Shaping a nanobody against pyrroline-5-carboxylate reductase

The target is pyrroline-5-carboxylate reductase from Campylobacterales, an enzyme of proline biosynthesis.

Target sequence, possibly a single domain: MPNLAASVGASMTTLTGDENYKAEAQELLGAIGKTRWLSSEKEIDIATGLAGSGPAYLSLIAEALTDGAVKQGLKRDDAMAIMRGLFGGFGELIQDIHPALLKDGVMSPGGTTAAGYGALEDGNVRSSCMSAIEKAYKRATEL

Starting nanobody: DVQLQASGGGSVQAGGSLRLSCVASQNISIFYFMGWYRQVPGSQRERVALISEVKAQYAGSVEGRFTISRDNAKNSIYLQMNNLKPEDSAVYYCRAFGWGLYWGQGTQVTVSS

Predicted complex (target, then binder):
């Protein structure tokens, strides 16, 4: 692909190709911040699955955590407010702190975080997220 | 809501020390992280240090010179700043991450050569 120009901000990837794709990519870069060059159509399709579909995956998690809190007795309005604060704080912290360090930074020995995190591991959340990216990528190659 | 009151700023010569304090209006055990940020005019606030009940983390420019600490009984965090440099001059802000996101009022630190 000659003239490959690609960028990825917080949530977006760019296409490869001629001057028309360059202009579209620059417009998206201006909207979302940091940029990355992607060198192939495969990489662009993978990044599209992550950035384009990611809001749906995160919405599912946000709703599930909210429902989990309600199940334990929290009023839904309160659970929603806490969840929104959580996502806002996480979004700020992840900009320059590795996800593993954020996790370890709140996981005390034998604490509530370790218990809840273990339940997520037992439920195969890691493999589910990896599978979601794979299936979104495969679908993108069919369009 | 939660209020954070930062204090302890002042003027000091290069090589000197200062200790900042941040007192919360509520029990700080509700925050997963608290920290110190700083801002010079015309720039974005930058993270200086972050602390949880597990560990502290620092910006590279202050590592080894600054120490963040936490006292749950006093609902406070602190920033011990040693070997201060003119480039450490800024307004320092307390930040809390928990059920909500909160900023304290700034406290000015001025380091003269």
């Amino acid at each position: 692909m000659p003239n490959l120009a690609a960028s990825v901000g917080a949530s977006m990837t760019t296409l490869t190709g001629d001057e028309n794709y360059k202009a579209e990519a620059q417009e998206l870069l201006g909207a979302i911040g940091k940029t990355r060059w992607l060198s192939s159509e495969k990489e662009i399709d993978i990044a599209t699955g992550l950035a384009g579909s990611g809001p749906a995956y995160l919405s599912l998690i946000a709703e599930a955590l909210t429902d989990g809190a309600v199940k334990q007795g929290l009023k839904r309005d309160d659970a929603m407010a806490i969840m929104r604060g959580l996502f806002g704080g996480f979004g700020e912290l992840i900009q320059d702190i590795h996800p593993a360090l954020l996790k370890d930074g709140v996981m005390s020995p034998g604490g509530t975080t370790a218990a809840g995190y273990g339940a997520l591991e037992d439920g195969n959340v890691r493999s589910s997220c990896m599978s979601a990216i794979e299936k979104a990528y495969k679908r993108a190659t069919e369009l | 809501d939660v209020q954070l009151q930062a204090s302890g700023g002042g003027s000091v010569q290069a090589g000197g020390s200062l200790r900042l304090s941040c007192v919360a209006s509520q029990n700080i055990s509700i925050f997963y992280f608290m920290g110190w940020y700083r801002q010079v005019p015309g720039s974005q606030r930058e993270r200086v240090a972050l602390i949880s009940e597990v560990k502290a983390q620092y910006a590279g420019s202050v590592e080894g010179r600054f120490t963040i600490s936490r006292d749950n009984a006093k609902n406070s965090i602190y920033l011990q700043m040693n070997n201060l440099k003119p480039e450490d001059s800024a307004v320092y802000y307390c930040r809390a991450f928990g059920w909500g996101l909160y900023w304290g009022q700034g406290t000015q630190v001025t380091v003269s050569s």

The site is mostly helical. It combines the target's hydrophobic Ile82, Leu86, Leu93, Ile97 and Leu101, its acidic Glu92 and Asp96, and glycines such as Gly89 and Gly105 that leave the backbone exposed. All structures and changes in binding here are a computational model's predictions, and none is measured. Residues are numbered sequentially along each chain, without an antibody numbering scheme. Each round mutates the reference, meaning the best nanobody so far.

What does Tyr32→Trp in CDR1 do to the starting design?

Prediction: Predicted affinity decreases. Tyrosine only grazes the target's Val106, whereas tryptophan lies against Leu86, Gly89 and Leu93. However, the binder's Arg47 loses its salt bridge to target Asp96, and its Tyr37 switches hydrogen-bond partners from Glu92 to Asp96. That rearrangement may cost more than the larger ring gains.

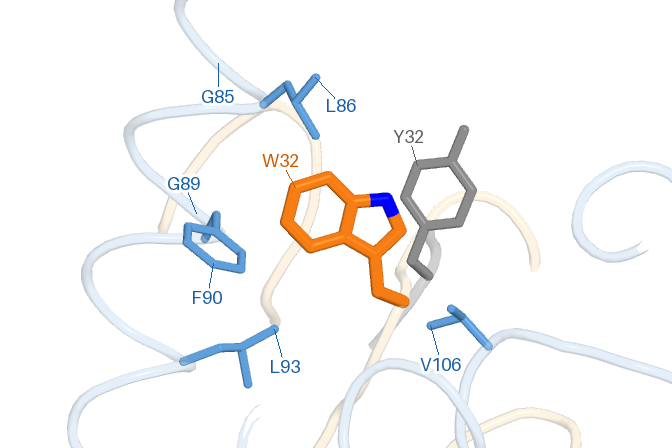
Tyr32→Trp is shown with the old side chain gray, the new one orange, and target residues including Leu86, Gly89 and Leu93 blue. Each close-up shows one of several predicted models, with close polar atoms joined by dashes; the discussion ignores those that don't recur across predictions.

What if CDR3 swaps its aromatics, with Phe97→Trp and Trp99→Phe?

Prediction: The nanobody is far less likely to bind, by the model. In the reference, Phe97 rests on the target's Gly89, Glu92 and Leu93, and Trp99 on its Ile82. The mutant cannot be placed reliably, so contacts cannot tell us which mutation is responsible.

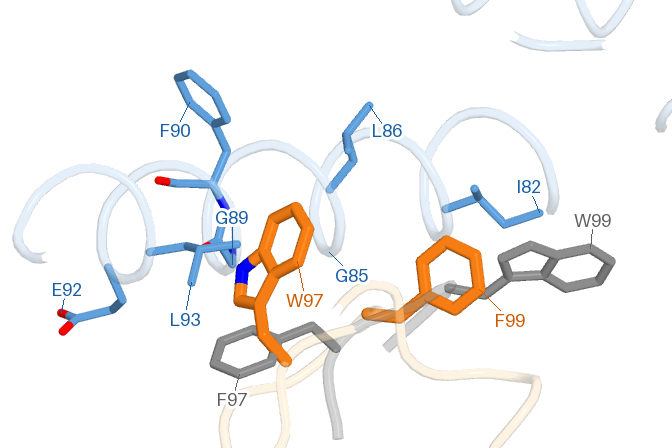
Phe97→Trp and Trp99→Phe appear with target Ile82, Gly89, Glu92 and Leu93.

How about Phe97→Tyr alone?

Prediction: This is predicted to destabilize the complex greatly. Again no trustworthy bound structure emerges. The added hydroxyl may be hard to accommodate where the ring meets the target helix around Leu93.

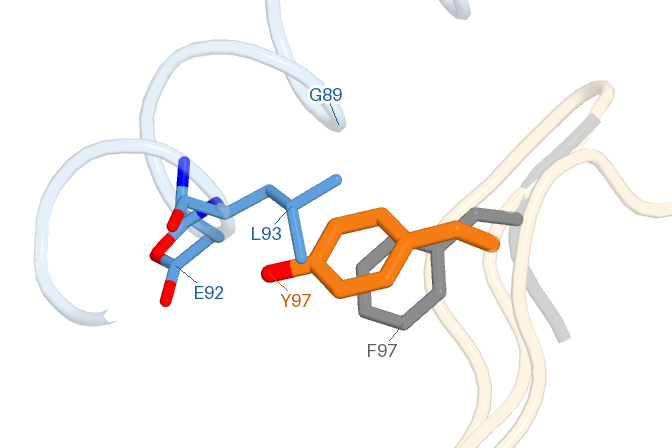
Phe97→Tyr is drawn with target Gly89, Glu92 and Leu93.

In CDR2, what follows from Lys55→Ile?

Prediction: Predicted affinity increases, and Ile55 enters the reference. Lysine hardly reaches the target's Leu101 and Asp104, while isoleucine settles against Gly105. A compact hydrophobic group plausibly suits this exposed backbone better than a flexible, charged one.

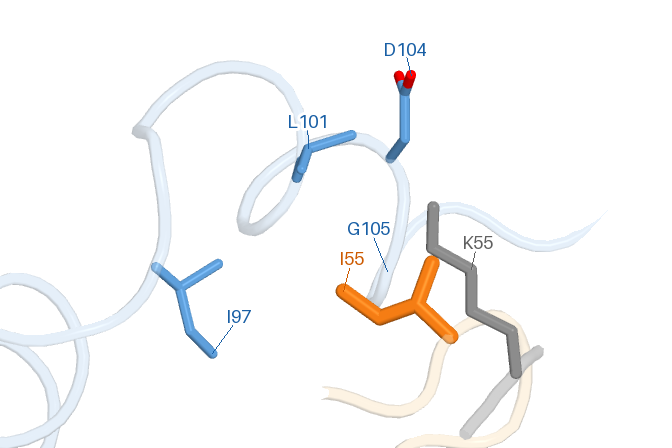
Lys55→Ile is shown with target Leu101, Asp104 and Gly105.

What happens with Trp99→Phe and Leu101→Ser, both in the binder's CDR3?

Prediction: The pair is predicted to diminish binding. Phe99 keeps contact with the target's Ile82, adds Gly85 and makes a backbone hydrogen bond to Gly89. Ser101 trades leucine's packing on target Gly88 and Gly89 for hydrogen bonds to Glu92. The nanobody also shifts and its Tyr37 lets go of Glu92, which may offset those gains.

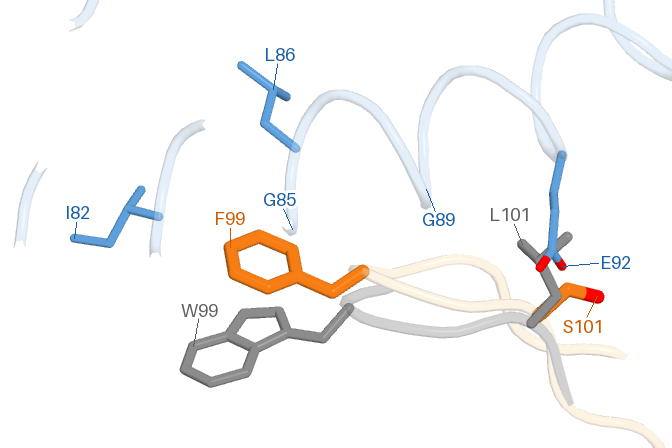
Trp99→Phe and Leu101→Ser appear with target Ile82, Gly89 and Glu92, the old binder overlaid on the new pose.

What of Leu50→Val with Ile55→Leu in CDR2?

Prediction: Predicted affinity decreases sharply. The reference sets Leu50 against the target's Leu93 and Ile97, and Ile55 against its Gly105. Valine may be too short for that hydrophobic patch, but the mutant has no dependable modelled placement to test the idea.

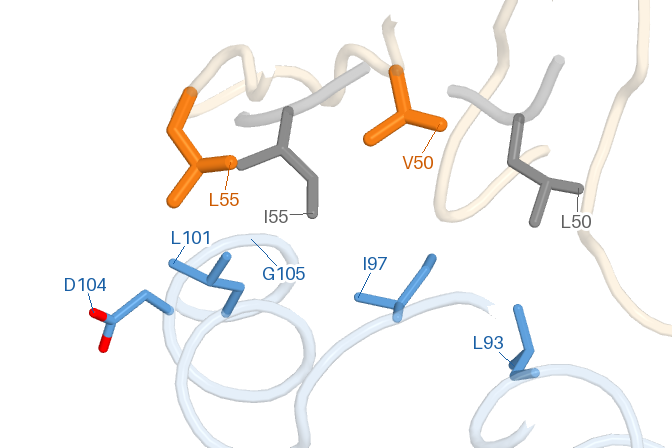
Leu50→Val and Ile55→Leu are drawn with target Leu93, Ile97 and Gly105.

How does the binder's Leu101→Ser fare by itself?

Prediction: It is predicted to destabilize the complex. Serine leaves the target's Gly88 and Gly89 for Glu92, where it makes a backbone hydrogen bond. The nanobody shifts, its Phe33 losing target Leu93 and Val106 and its Tyr37 losing Glu92. In this setting, leucine seems to help hold the orientation.

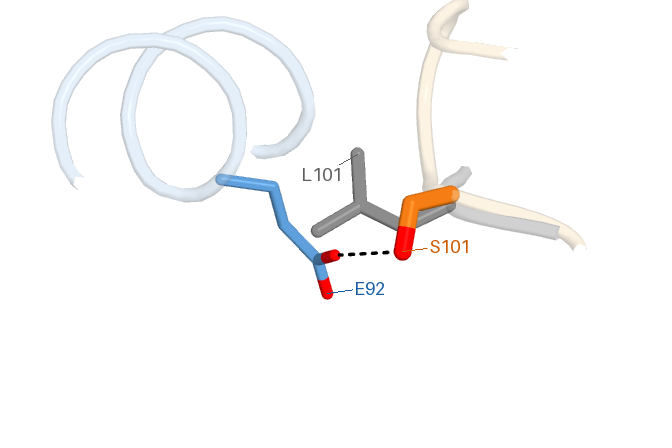
Leu101→Ser is shown with target Glu92, the old binder overlaid on the new pose.

What would you expect from Leu50→Pro and Gln57→Ile in CDR2?

Prediction: By the model, binding becomes much less likely. Proline keeps the target's Ile97 but loses Leu93, while Ile57 retains glutamine's contact with Ile97 and adds target Leu101. The binder's Phe33 and Tyr37 also lose contacts. Proline may disturb the supporting strand, though its effect is not isolated.

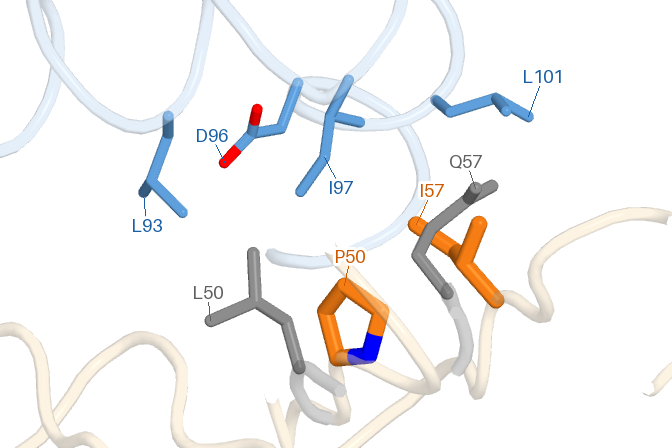
Leu50→Pro and Gln57→Ile appear with target Leu93, Ile97 and Leu101.

And Trp99→Phe on its own?

Prediction: Predicted affinity is essentially unchanged, and the reference keeps tryptophan. The larger ring leans on the target's Ile82, whereas phenylalanine merely brushes Ala81, Ile82 and Gly85. Tryptophan's closer contact apparently contributes little here.

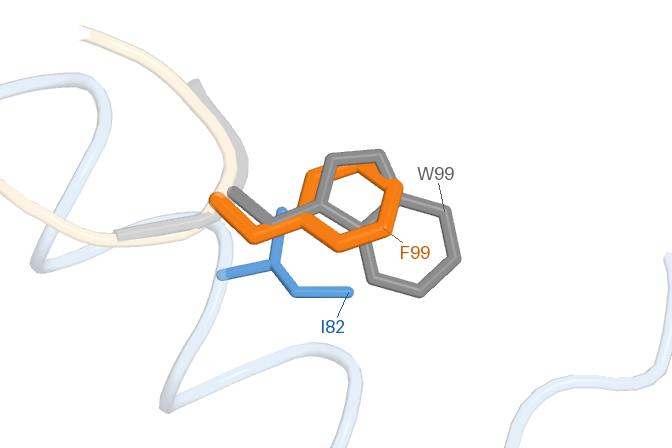
Trp99→Phe is drawn with target Ile82.

What comes of combining Tyr32→Trp with Leu101→Ser?

Prediction: Together they are predicted to boost binding, and both join the reference. Trp32 extends tyrosine's contact with the target's Leu93 to Leu86 and Gly89. Ser101 vacates Gly88 and Gly89 and hydrogen-bonds to Glu92. The binder's Tyr37 moves to target Asp96, as its Arg47 loses the salt bridge there.

Each mutation lowers predicted affinity alone, so why the reversal? Tryptophan at 32 and leucine at 101 both reach target Gly89, and serine may make room for the ring. Ile55 could also matter, since the round with Trp32 alone lacks it.

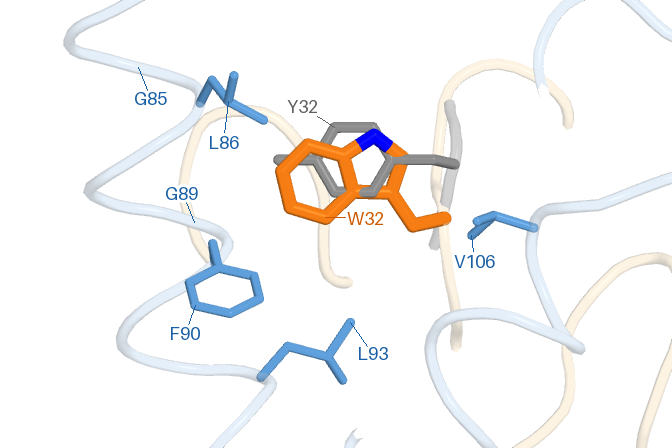
Tyr32→Trp is shown with target Leu86, Gly89 and Leu93.

How does Phe97→Tyr behave in this reference?

Prediction: Predicted affinity decreases. Tyrosine keeps the target's Leu93 and hydrogen-bonds to Asp96, but gives up packing against Glu92, and the binder's Tyr37 stops resting on Asp96. The new bond may not repay the lost packing and the cost of stripping water from a hydroxyl.

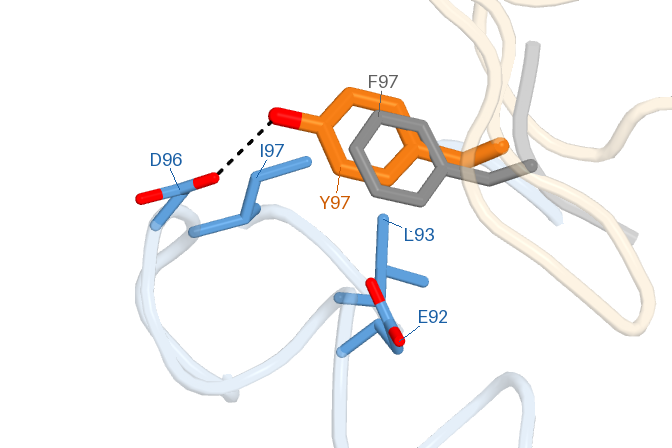
Phe97→Tyr appears with target Glu92, Leu93 and Asp96.

What if Trp32→Tyr accompanies Gln57→Phe?

Prediction: This is predicted to diminish binding severely. Tyr32 holds the target's Leu86 and Leu93 but exchanges Gly89 for Val106, while Phe57 adds Ile97 to glutamine's contact with target Leu101. The binder's Arg47 regains its salt bridge, yet its Phe33 loses packing and its Tyr37 loses the bond to Asp96. This fits Ser101 depending on Trp32, although Phe57 may share the blame.

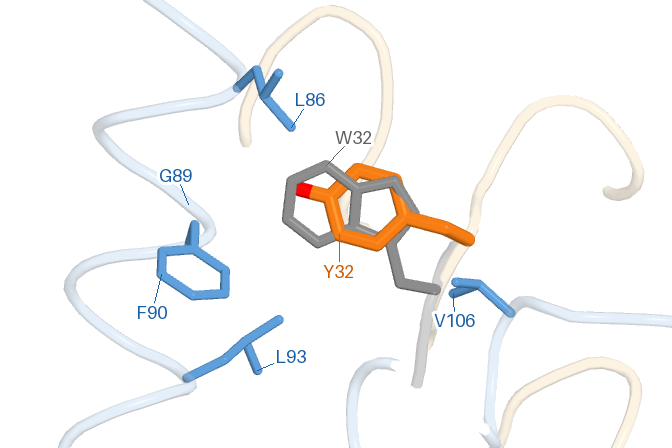
Trp32→Tyr is drawn with target Leu86, Gly89, Leu93 and Val106.

What do Val54→Thr and Ile55→Leu do in CDR2?

Prediction: Modelled affinity holds about level, so the reference stands. Valine's packing on the target's Gly105 and Ser108 gives way to threonine's hydrogen bonds with the backbone of Asp104 and Gly105. Leu55 keeps Gly105 and trades target Leu101 for Asp104. Gains and losses may simply balance.

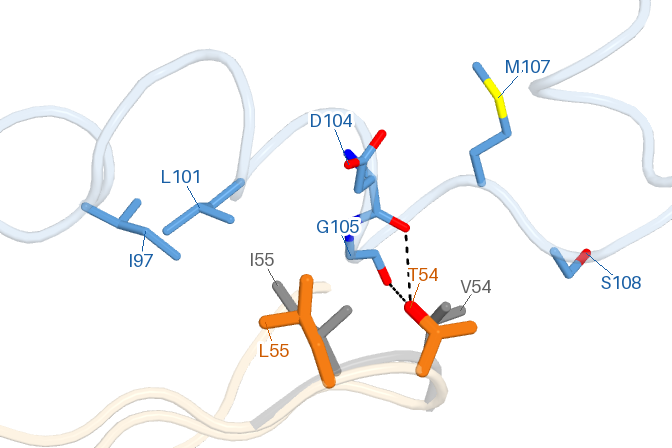
Val54→Thr and Ile55→Leu are shown with target Leu101, Asp104, Gly105 and Ser108.

Where does Gln57→Asp with Trp99→Phe lead?

Prediction: The pair is predicted to stabilize the complex, and both mutations are carried forward. Phe99 adds the target's Leu86 to tryptophan's contacts with Ile82 and Gly85. Asp57 only skims target Ile97 and Leu101, where glutamine lies against Leu101. The smaller ring may now fit better, but it is neutral alone in an earlier reference, and aspartate could contribute in ways the contacts do not show.

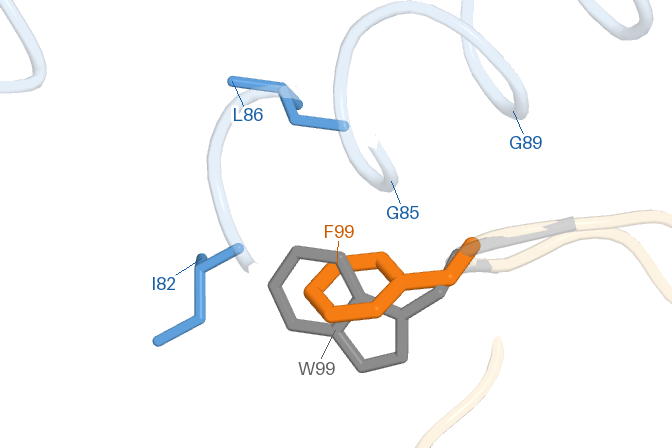
Trp99→Phe appears with target Ile82, Gly85 and Leu86.

What about Arg95→Ile and Phe97→Trp in CDR3?

Prediction: The model makes this design less likely to bind. Arg95 forms salt bridges with the target's Glu92 and Asp96, whereas isoleucine finds no lasting partner. Trp97 meets Glu92 and Leu93 as phenylalanine does. Lost charge pairing is the simplest explanation, though the bulkier ring may also count.

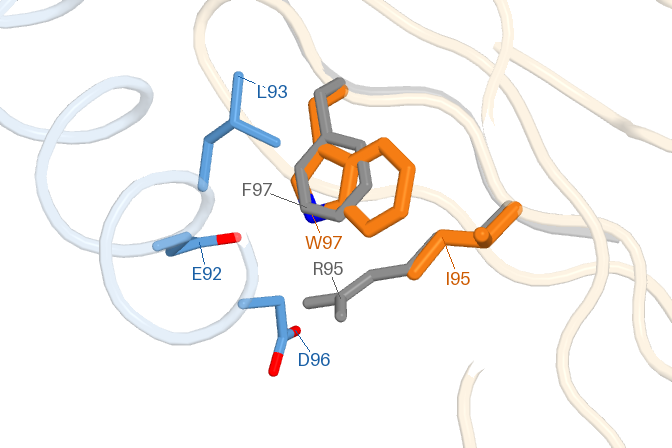
Arg95→Ile and Phe97→Trp are drawn with target Glu92, Leu93 and Asp96.

How do Leu50→Ile and Val54→Phe compare with the reference?

Prediction: Predicted affinity decreases. Ile50 retains the target's Ile97 but loses Asp96. Phe54 keeps Ser108 and reaches Val106 and Met107 at the expense of Gly105, while the binder's Phe99 comes off target Leu86. The mutations preserve hydrophobicity, so shape is the likelier problem.

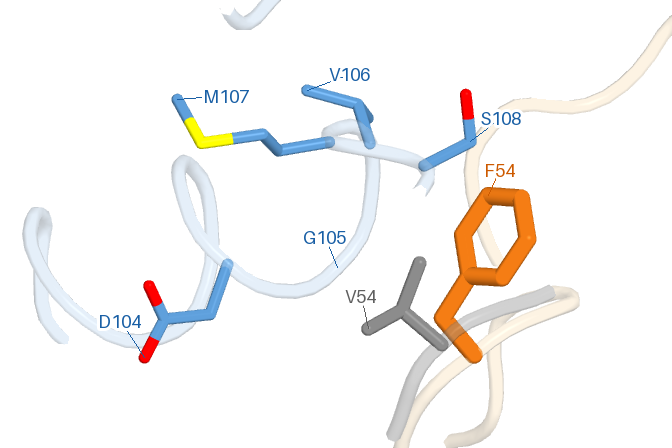
Val54→Phe is shown with target Gly105, Val106, Met107 and Ser108.

What is the effect of Ser52→Ala with Ile55→Leu in CDR2?

Prediction: They are predicted to destabilize the complex strongly. Alanine still touches the target's Gly105 but cannot make serine's hydrogen bond to its backbone. Leu55 keeps isoleucine's partners and adds Asp104, while the binder's Arg47 and Leu50 lose packing against Asp96. Since Leu55 also appears in a neutral round, suspicion falls mainly on the missing hydroxyl.

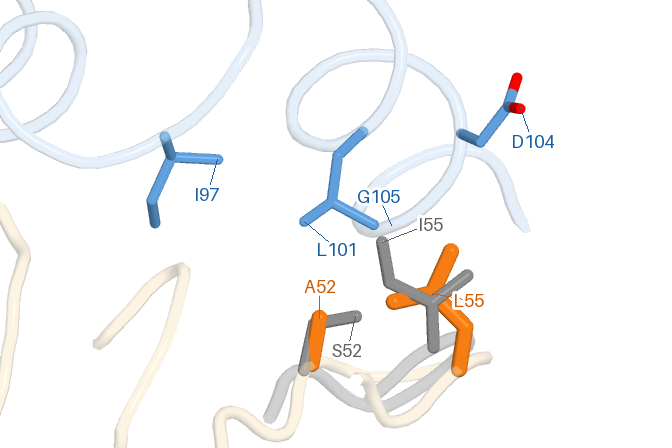
Ser52→Ala and Ile55→Leu appear with target Leu101, Asp104 and Gly105.

What happens with Phe97→Met and Ser101→Lys?

Prediction: The mutations are predicted to diminish binding. Lys101 replaces serine's hydrogen bond to the target's Glu92 with a salt bridge. Met97 keeps Leu93 but loses Glu92, and the binder's Phe33, Tyr37 and Arg47 lose packing around target Leu93 and Asp96. The extra charge pair apparently cannot make up for a looser center.

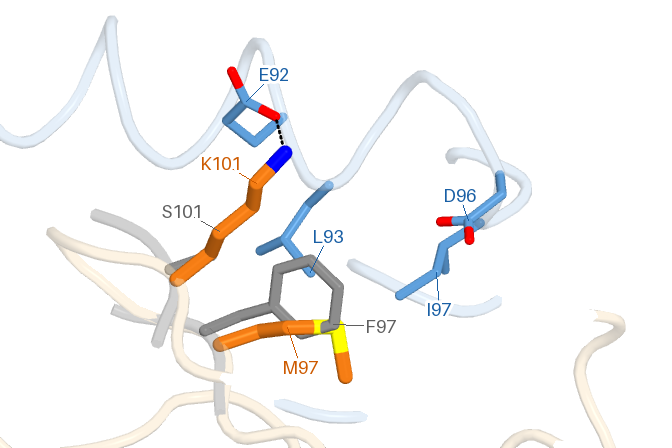
Phe97→Met and Ser101→Lys are drawn with target Glu92, Leu93 and Asp96.

The best design overall carries Tyr32→Trp, Lys55→Ile, Gln57→Asp, Trp99→Phe and Leu101→Ser. Its predicted affinity is far higher than the starting nanobody's, and its interface is modelled with confidence.

Final nanobody: DVQLQASGGGSVQAGGSLRLSCVASQNISIFWFMGWYRQVPGSQRERVALISEVIADYAGSVEGRFTISRDNAKNSIYLQMNNLKPEDSAVYYCRAFGFGSYWGQGTQVTVSS

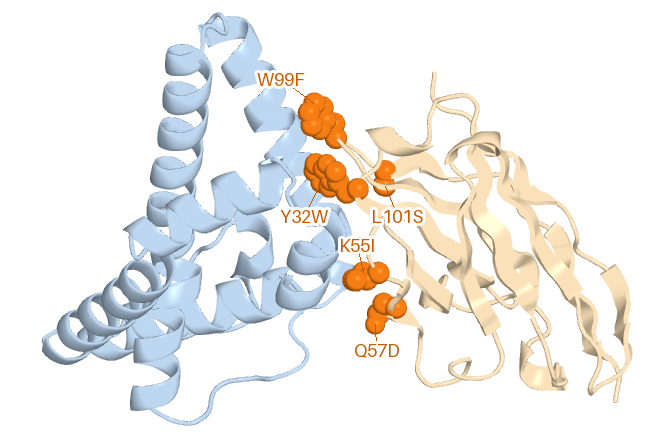
The whole final complex shows the target in pale blue and the binder in pale orange, with side chains that differ from the start as orange spheres.

So what does this target want from a binder? The predictions favor aromatic cover for its glycine-rich, hydrophobic surface: the binder's Trp32, Phe33 and Phe97 around target Leu93, and its Phe99 over Ile82, Gly85 and Leu86. Trp32 is favored in company with a small, polar Ser101. The target's Glu92 and Asp96 call for charged and polar partners, supplied by the binder's Arg95 and Ser101 and its framework Tyr37 and Arg47.

In CDR2, the predictions favor Leu50 against target Asp96 and Ile97, a Ser52 hydroxyl for the backbone of Gly105, and compact side chains at 54 and 55, where threonine with leucine does about as well as valine with isoleucine. They argue against tyrosine at binder position 97 and, on the less certain evidence of paired mutations, against other replacements of Phe97, reshaping Leu50, adding bulk at 54, or giving up Ser52 or Arg95.